# Variants of a minibinder against Trypanosoma cruzi elongation factor 1-gamma

The target was the GST C-terminal domain of elongation factor 1-gamma from Trypanosoma cruzi.

Target sequence: TPLEGSQVDMWLDFSATELDAASEPFVHHAFRGEPLPANAMDRVHEVLRALEAWLETRTFLVGERMTVADVAVAFALQWHYRLNGAEGEALTKKYRNAYRMYNTVMQQPKTVEVLRSQGATFGAREG

Starting binder sequence: GYSREDKIEILEFQRDFKAGFLRRHGFSEKETKRFERKADEAIEAVRKNPISIDAAFDIMFAGL

All structures and binding outcomes described here were predicted by computation, and none was measured.

## Binder helices and C-terminus

The first design introduced L22W into the starting binder, and the modelled interface deteriorated. Leucine had touched only target F31, whereas tryptophan also reached V27 and W79. Nearby, binder K18 lost its hydrogen bond to target Q78, suggesting that the bulky ring disturbed its neighbours. The starting binder remained the parent sequence.

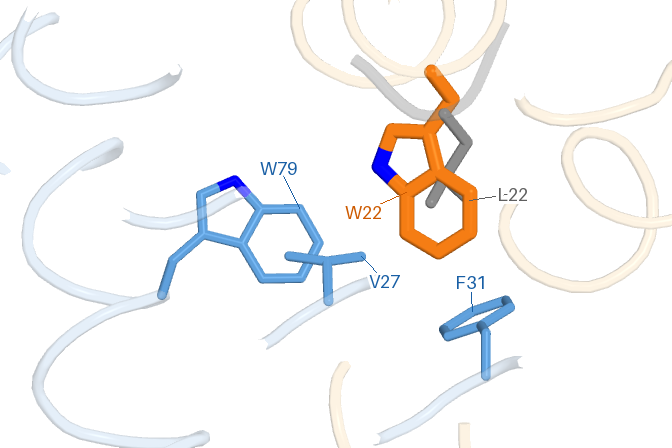
L22W beside target V27, F31 and W79, with the old side chain in gray, the new one in orange and target residues in blue. In every panel, a dashed line is a polar contact in that particular model; the text counts only contacts that most of the models share.

F13Y+D54Q gave a predicted gain and became the parent sequence. In the first helix, Y13 kept the packing against target F75 and L115, left F122, and added a hydrogen bond to the L115 backbone. In the third helix, Q54 replaced a salt bridge and a backbone hydrogen bond to target R82 with a hydrogen bond to the same residue. The tyrosine hydroxyl may have helped, but neither mutation was tested alone.

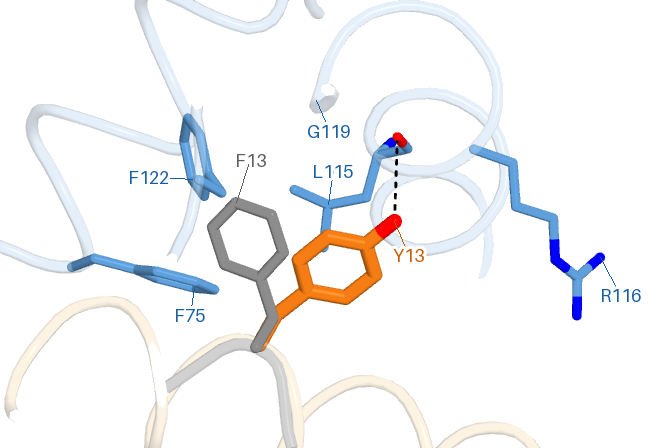
F13Y with target F75, L115 and F122.

F35A, in the second helix, was expected to enhance affinity and was carried forward. Alanine gave up nearly all of the ring's contact with target F31. Elsewhere, binder I10 gained packing against target F75, and binder Q14 replaced K18 in hydrogen bonding to the F75 backbone. Removing bulk may have let the first helix settle more favorably.

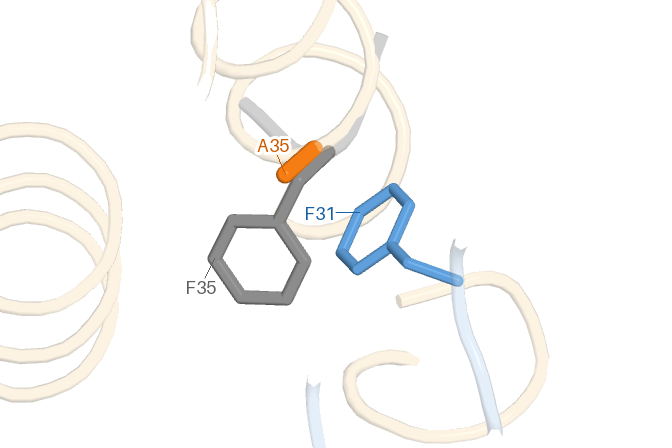
F35A next to target F31.

F21N+L64W produced a predicted loss. In the first helix, F21 had lain across target D20, S23, E24, V27 and W79, of which asparagine reached only D20 and W79. At the binder's C-terminus, tryptophan kept target F31 but lost A30, W79 and L83. Packing thinned at both sites, so either could have been responsible.

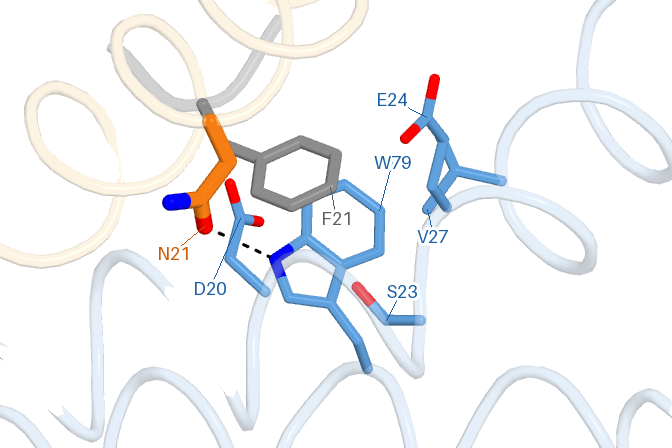
F21N among target D20, S23, E24, V27 and W79.

With L64I, predicted affinity was essentially unchanged, and the parent sequence kept leucine. Isoleucine still met target A30 and F31 but no longer W79 or L83, implying that those last contacts contributed little from this position.

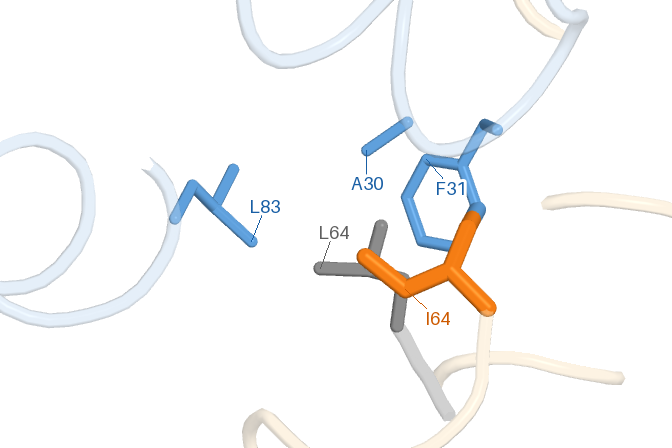
L64I near target A30, F31 and L83, with the old binder superimposed on the new pose.

## Binder loops and adjoining helices

Y2T+R34V left the modelled interface about as good as before and was not retained. In the N-terminal loop, Y2 had rested along target residues 106 to 109 and hydrogen bonded to T111 and the V105 and Q108 backbones. Threonine bonded only to the Q107 backbone. In the second helix, V34 lost the arginine's contact with target F31. Neither original side chain appeared essential.

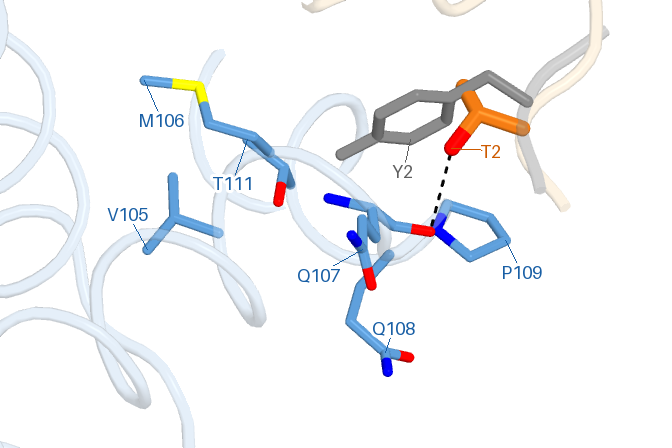
Y2T beside target residues V105 to P109 and T111.

H25Y+F27M was expected to reduce affinity sharply. At the end of the first helix, tyrosine added contact with target A21 but lost the histidine's hydrogen bond to E24. In the following loop, methionine retained target F31 and R32 but not V27 or H28, which F27 had also covered. Both changes plausibly loosened this turn, although their shares could not be separated.

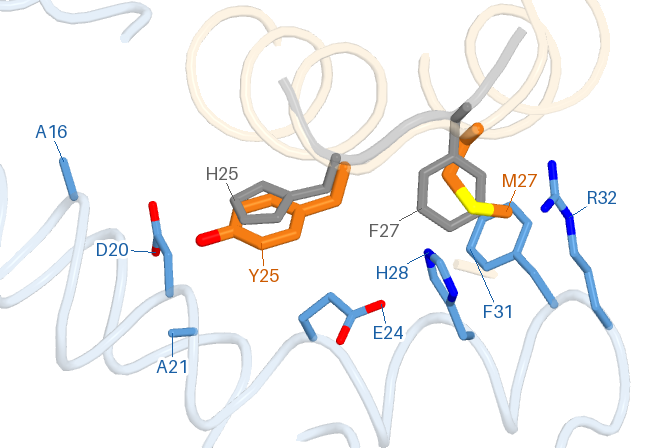
H25Y+F27M with target D20, A21, E24, H28, F31 and R32.

The Y2E design was predicted to be neutral, and the parent sequence stayed as it was. Glutamate merely grazed target Q107, giving up the tyrosine's packing and hydrogen bonds. Extensive contacts from a terminal loop thus seemed to be worth little here.

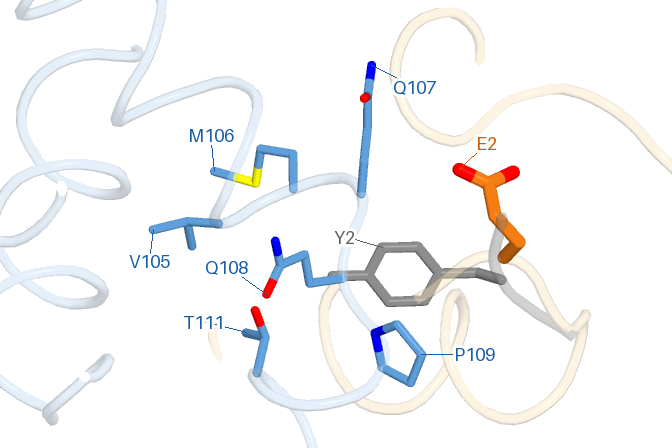
Y2E alongside target M106, Q107, Q108 and P109.

E31D+F61L brought a large predicted loss. In the second helix, D31 preserved the salt bridge to target R32 and added contact with target F31. In the third, L61 still met target Q78 and R82 but no longer reached W79. Losing the aromatic contact with W79 was a plausible cause, though a cost from shortening the acidic side chain could not be excluded.

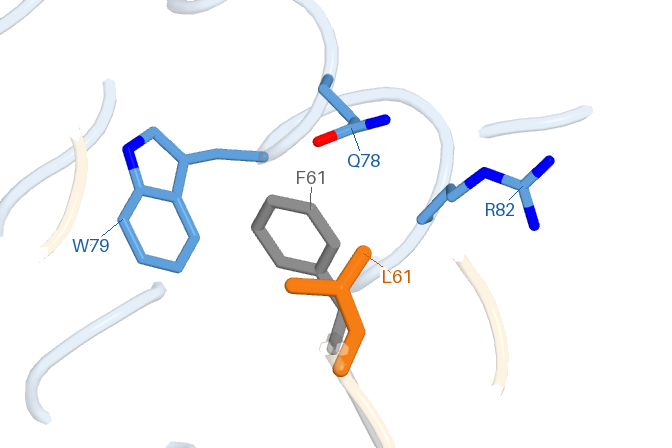
F61L facing target Q78, W79 and R82.

After E31Y, the modelled interface deteriorated. Tyrosine lay against target F31 and R32 but could not reproduce the glutamate's salt bridge to R32. At this position, complementary charge appeared more valuable than added packing.

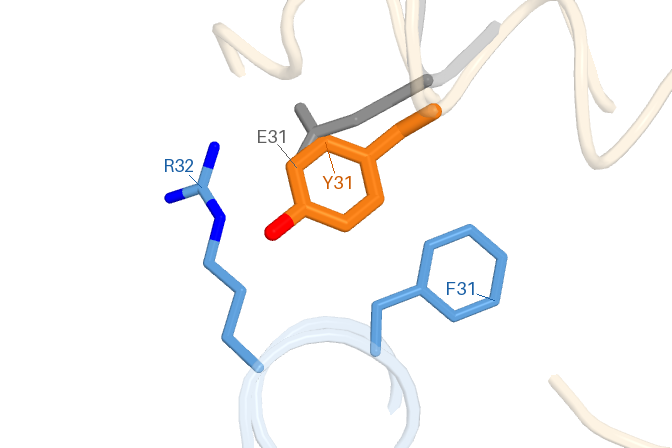
Binder E31Y beside target F31 and R32.

D6N+F27H was expected to reduce affinity. In the first helix, N6 touched target V112 just as aspartate had. Binder H27 hydrogen bonded to target H28 and remained against F31, but lost V27 and R32. As with methionine, the loop covered less of the target, consistent with a preference for phenylalanine that neither paired design proved.

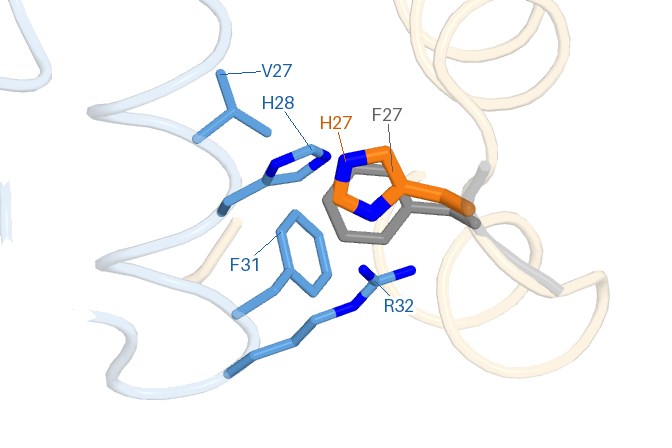
Binder F27H with target V27, H28, F31 and R32.

With H25N+F61H, the modelled interface deteriorated markedly. N25 formed a hydrogen bond to target D20 in place of those to E24 and H28. H61 kept target Q78 and R82 but, like leucine, lost W79. A smaller, more polar ring was probably a poor substitute for F61, although both mutations may have contributed.

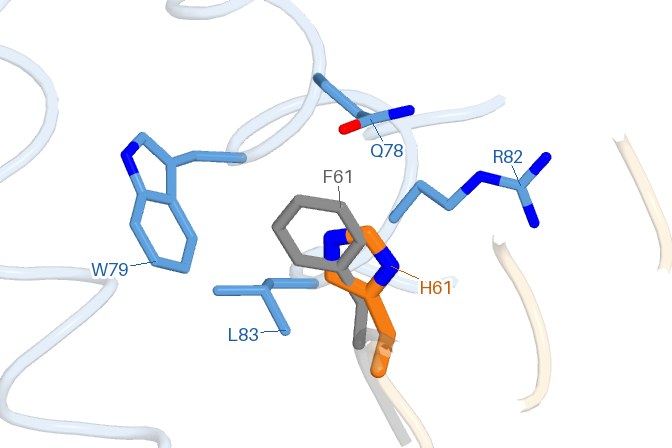
F61H near target Q78, W79, R82 and L83.

A predicted loss followed H25N+Q54V. Here N25 only rested against target E24, without the histidine's hydrogen bonds. Binder Q54 had bonded to target R82 and Y102 in the parent sequence, whereas valine, with no polar side-chain group, scarcely reached R82. The missing hydrogen bonds at either site could account for the result.

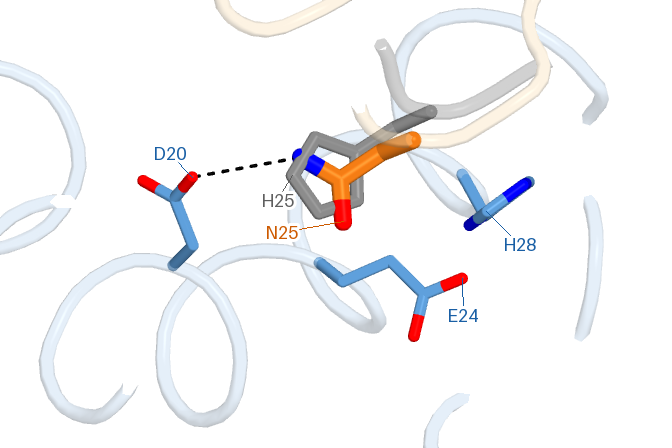
H25N beside target D20, E24 and H28.

## Target surface around F75, Q78 and M106

Y2L+F57M improved the modelled interface and became the parent sequence. L2 lay against target Q107, Q108 and P109 without the tyrosine's hydrogen bonds. In the third helix, M57 kept target Q78 and M106 and released R82, while binder I53 and Q54 gained packing against target M106 and Y102, respectively. Flexible methionine may have let this helix fit more closely, but its effect was not isolated.

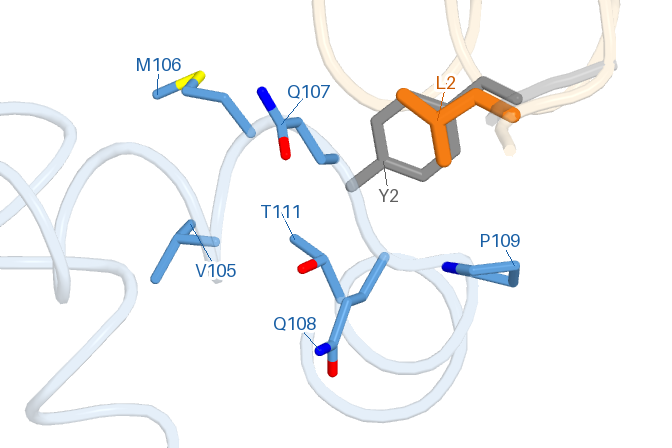
Y2L with target Q107, Q108, P109 and their neighbours.

Q14E, in the first helix, was expected to reduce affinity. Glutamate stayed against target F75 and Q78 but lost the hydrogen bonds to Q78 and the F75 backbone. The two side chains are similar in size, so the likely cause was the exchange of an amide, which can donate hydrogen bonds, for a charged carboxylate, which cannot.

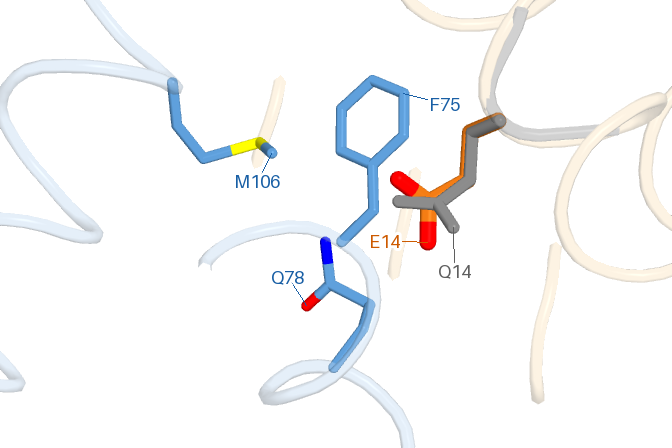
Q14E among target F75, Q78 and M106.

L2M+M57T led to a predicted loss. M2 reproduced the leucine's contacts with target Q107, Q108 and P109. T57 touched target R82 instead of Q78 and M106, and binder Q14 lost its bond to the target F75 backbone. These changes pointed to the short threonine as the likelier cause.

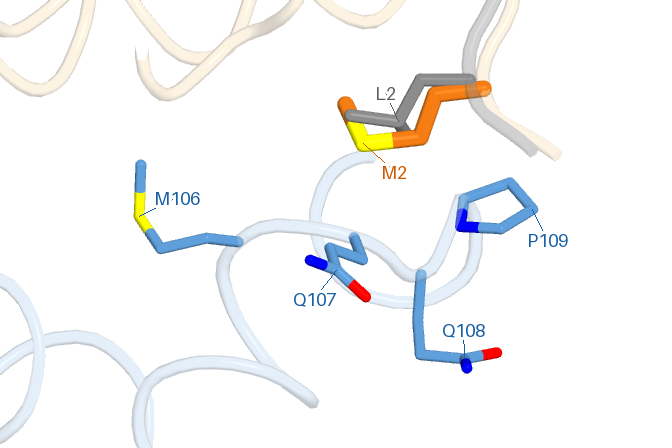
L2M beside target M106, Q107, Q108 and P109.

When M57V was introduced alone, the modelled interface deteriorated. Valine contacted target Q78 and R82 but fell short of M106. Hydrogen bonds from binder Q14 to target F75 and from binder Q54 to target Y102 also disappeared. Like threonine, this short, branched residue seemed unable to span the site.

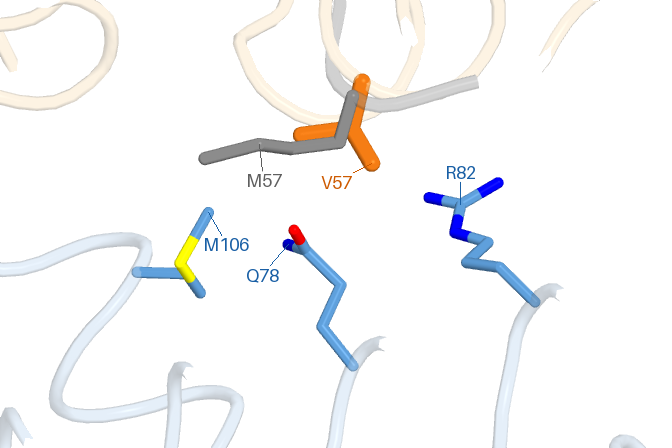
M57V with target Q78, R82 and M106.

G26W+M57Y was expected to reduce affinity. In the loop after the first helix, tryptophan lost the glycine's backbone hydrogen bond to target R32, perhaps because the turn relied on glycine's flexibility. Y57 touched target M106 and bonded to its backbone but left Q78, while binder Q14 lost its hydrogen bonds to target F75 and Q78. Either mutation could have carried the cost.

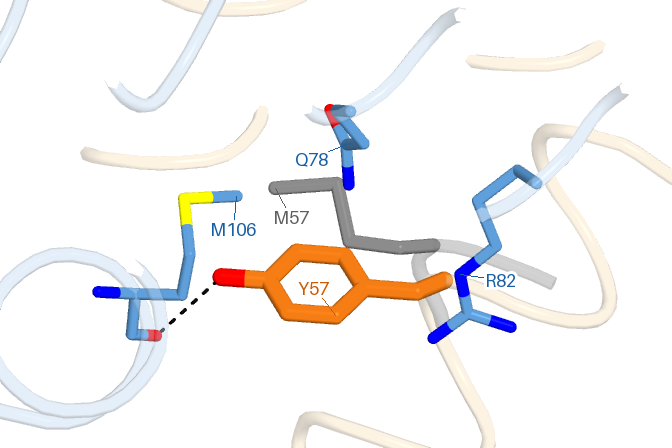
M57Y facing target Q78, R82 and M106.

Y13R+F61D resulted in a large predicted loss. R13 retained the tyrosine's packing against target F75 and L115 and its bond to the L115 backbone. D61 gained a salt bridge to target R82 but lost Q78 and W79. This echoed the other replacements of F61 and suggested that a charge pair could not make up for the ring.

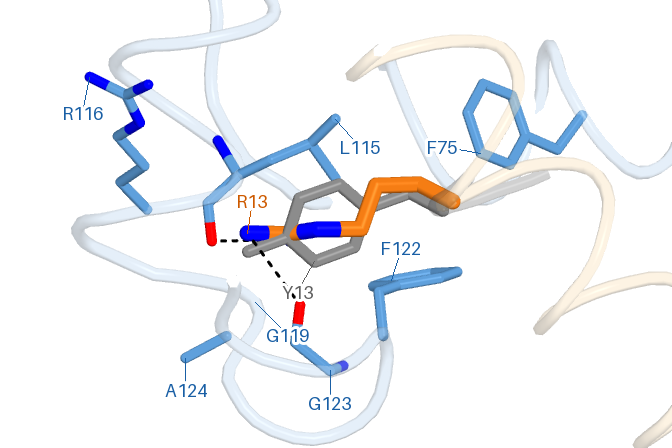
Y13R near target F75, L115, R116 and F122.

## The interface as a whole

The best design carried Y2L+F13Y+F35A+D54Q+F57M. Its interface was modelled with confidence and represented a large predicted gain over the starting binder.

Final binder sequence: GLSREDKIEILEYQRDFKAGFLRRHGFSEKETKRAERKADEAIEAVRKNPISIQAAMDIMFAGL

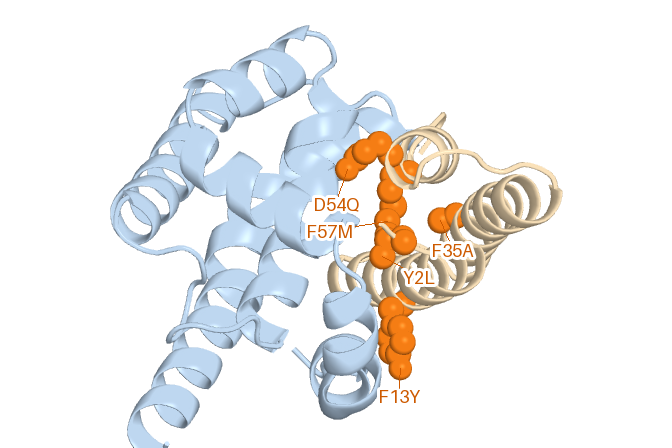
The final complex, with the target in pale blue, the binder in pale orange and side chains that differ from the start as orange spheres.

The predictions favored phenylalanine at binder position 61 against target Q78, W79 and R82, at position 21 against target V27 and W79, and at position 27 against target V27, H28, F31 and R32. Every design replacing F61 lost its W79 contact and showed a large predicted loss, although all three positions were changed only alongside other mutations. Position 57 did best with a long, flexible side chain reaching both target Q78 and M106.

Among polar residues, the models favored binder Q14 for hydrogen bonds to target F75 and Q78, and binder E31 for a salt bridge to target R32. Paired mutations gave less direct support to binder H25 beside target E24, G26 in the turn, Y13 against target L115, and Q54 bonded to target R82 and Y102.

Binder position 2 tolerated varied chemistry, position 64 accepted leucine or isoleucine, and position 35 did better with alanine than phenylalanine. The predictions argued against tryptophan at 22, glutamate at 14, tyrosine at 31 and short, branched residues at 57, and more generally against adding contact at the expense of the central packing and polar interactions.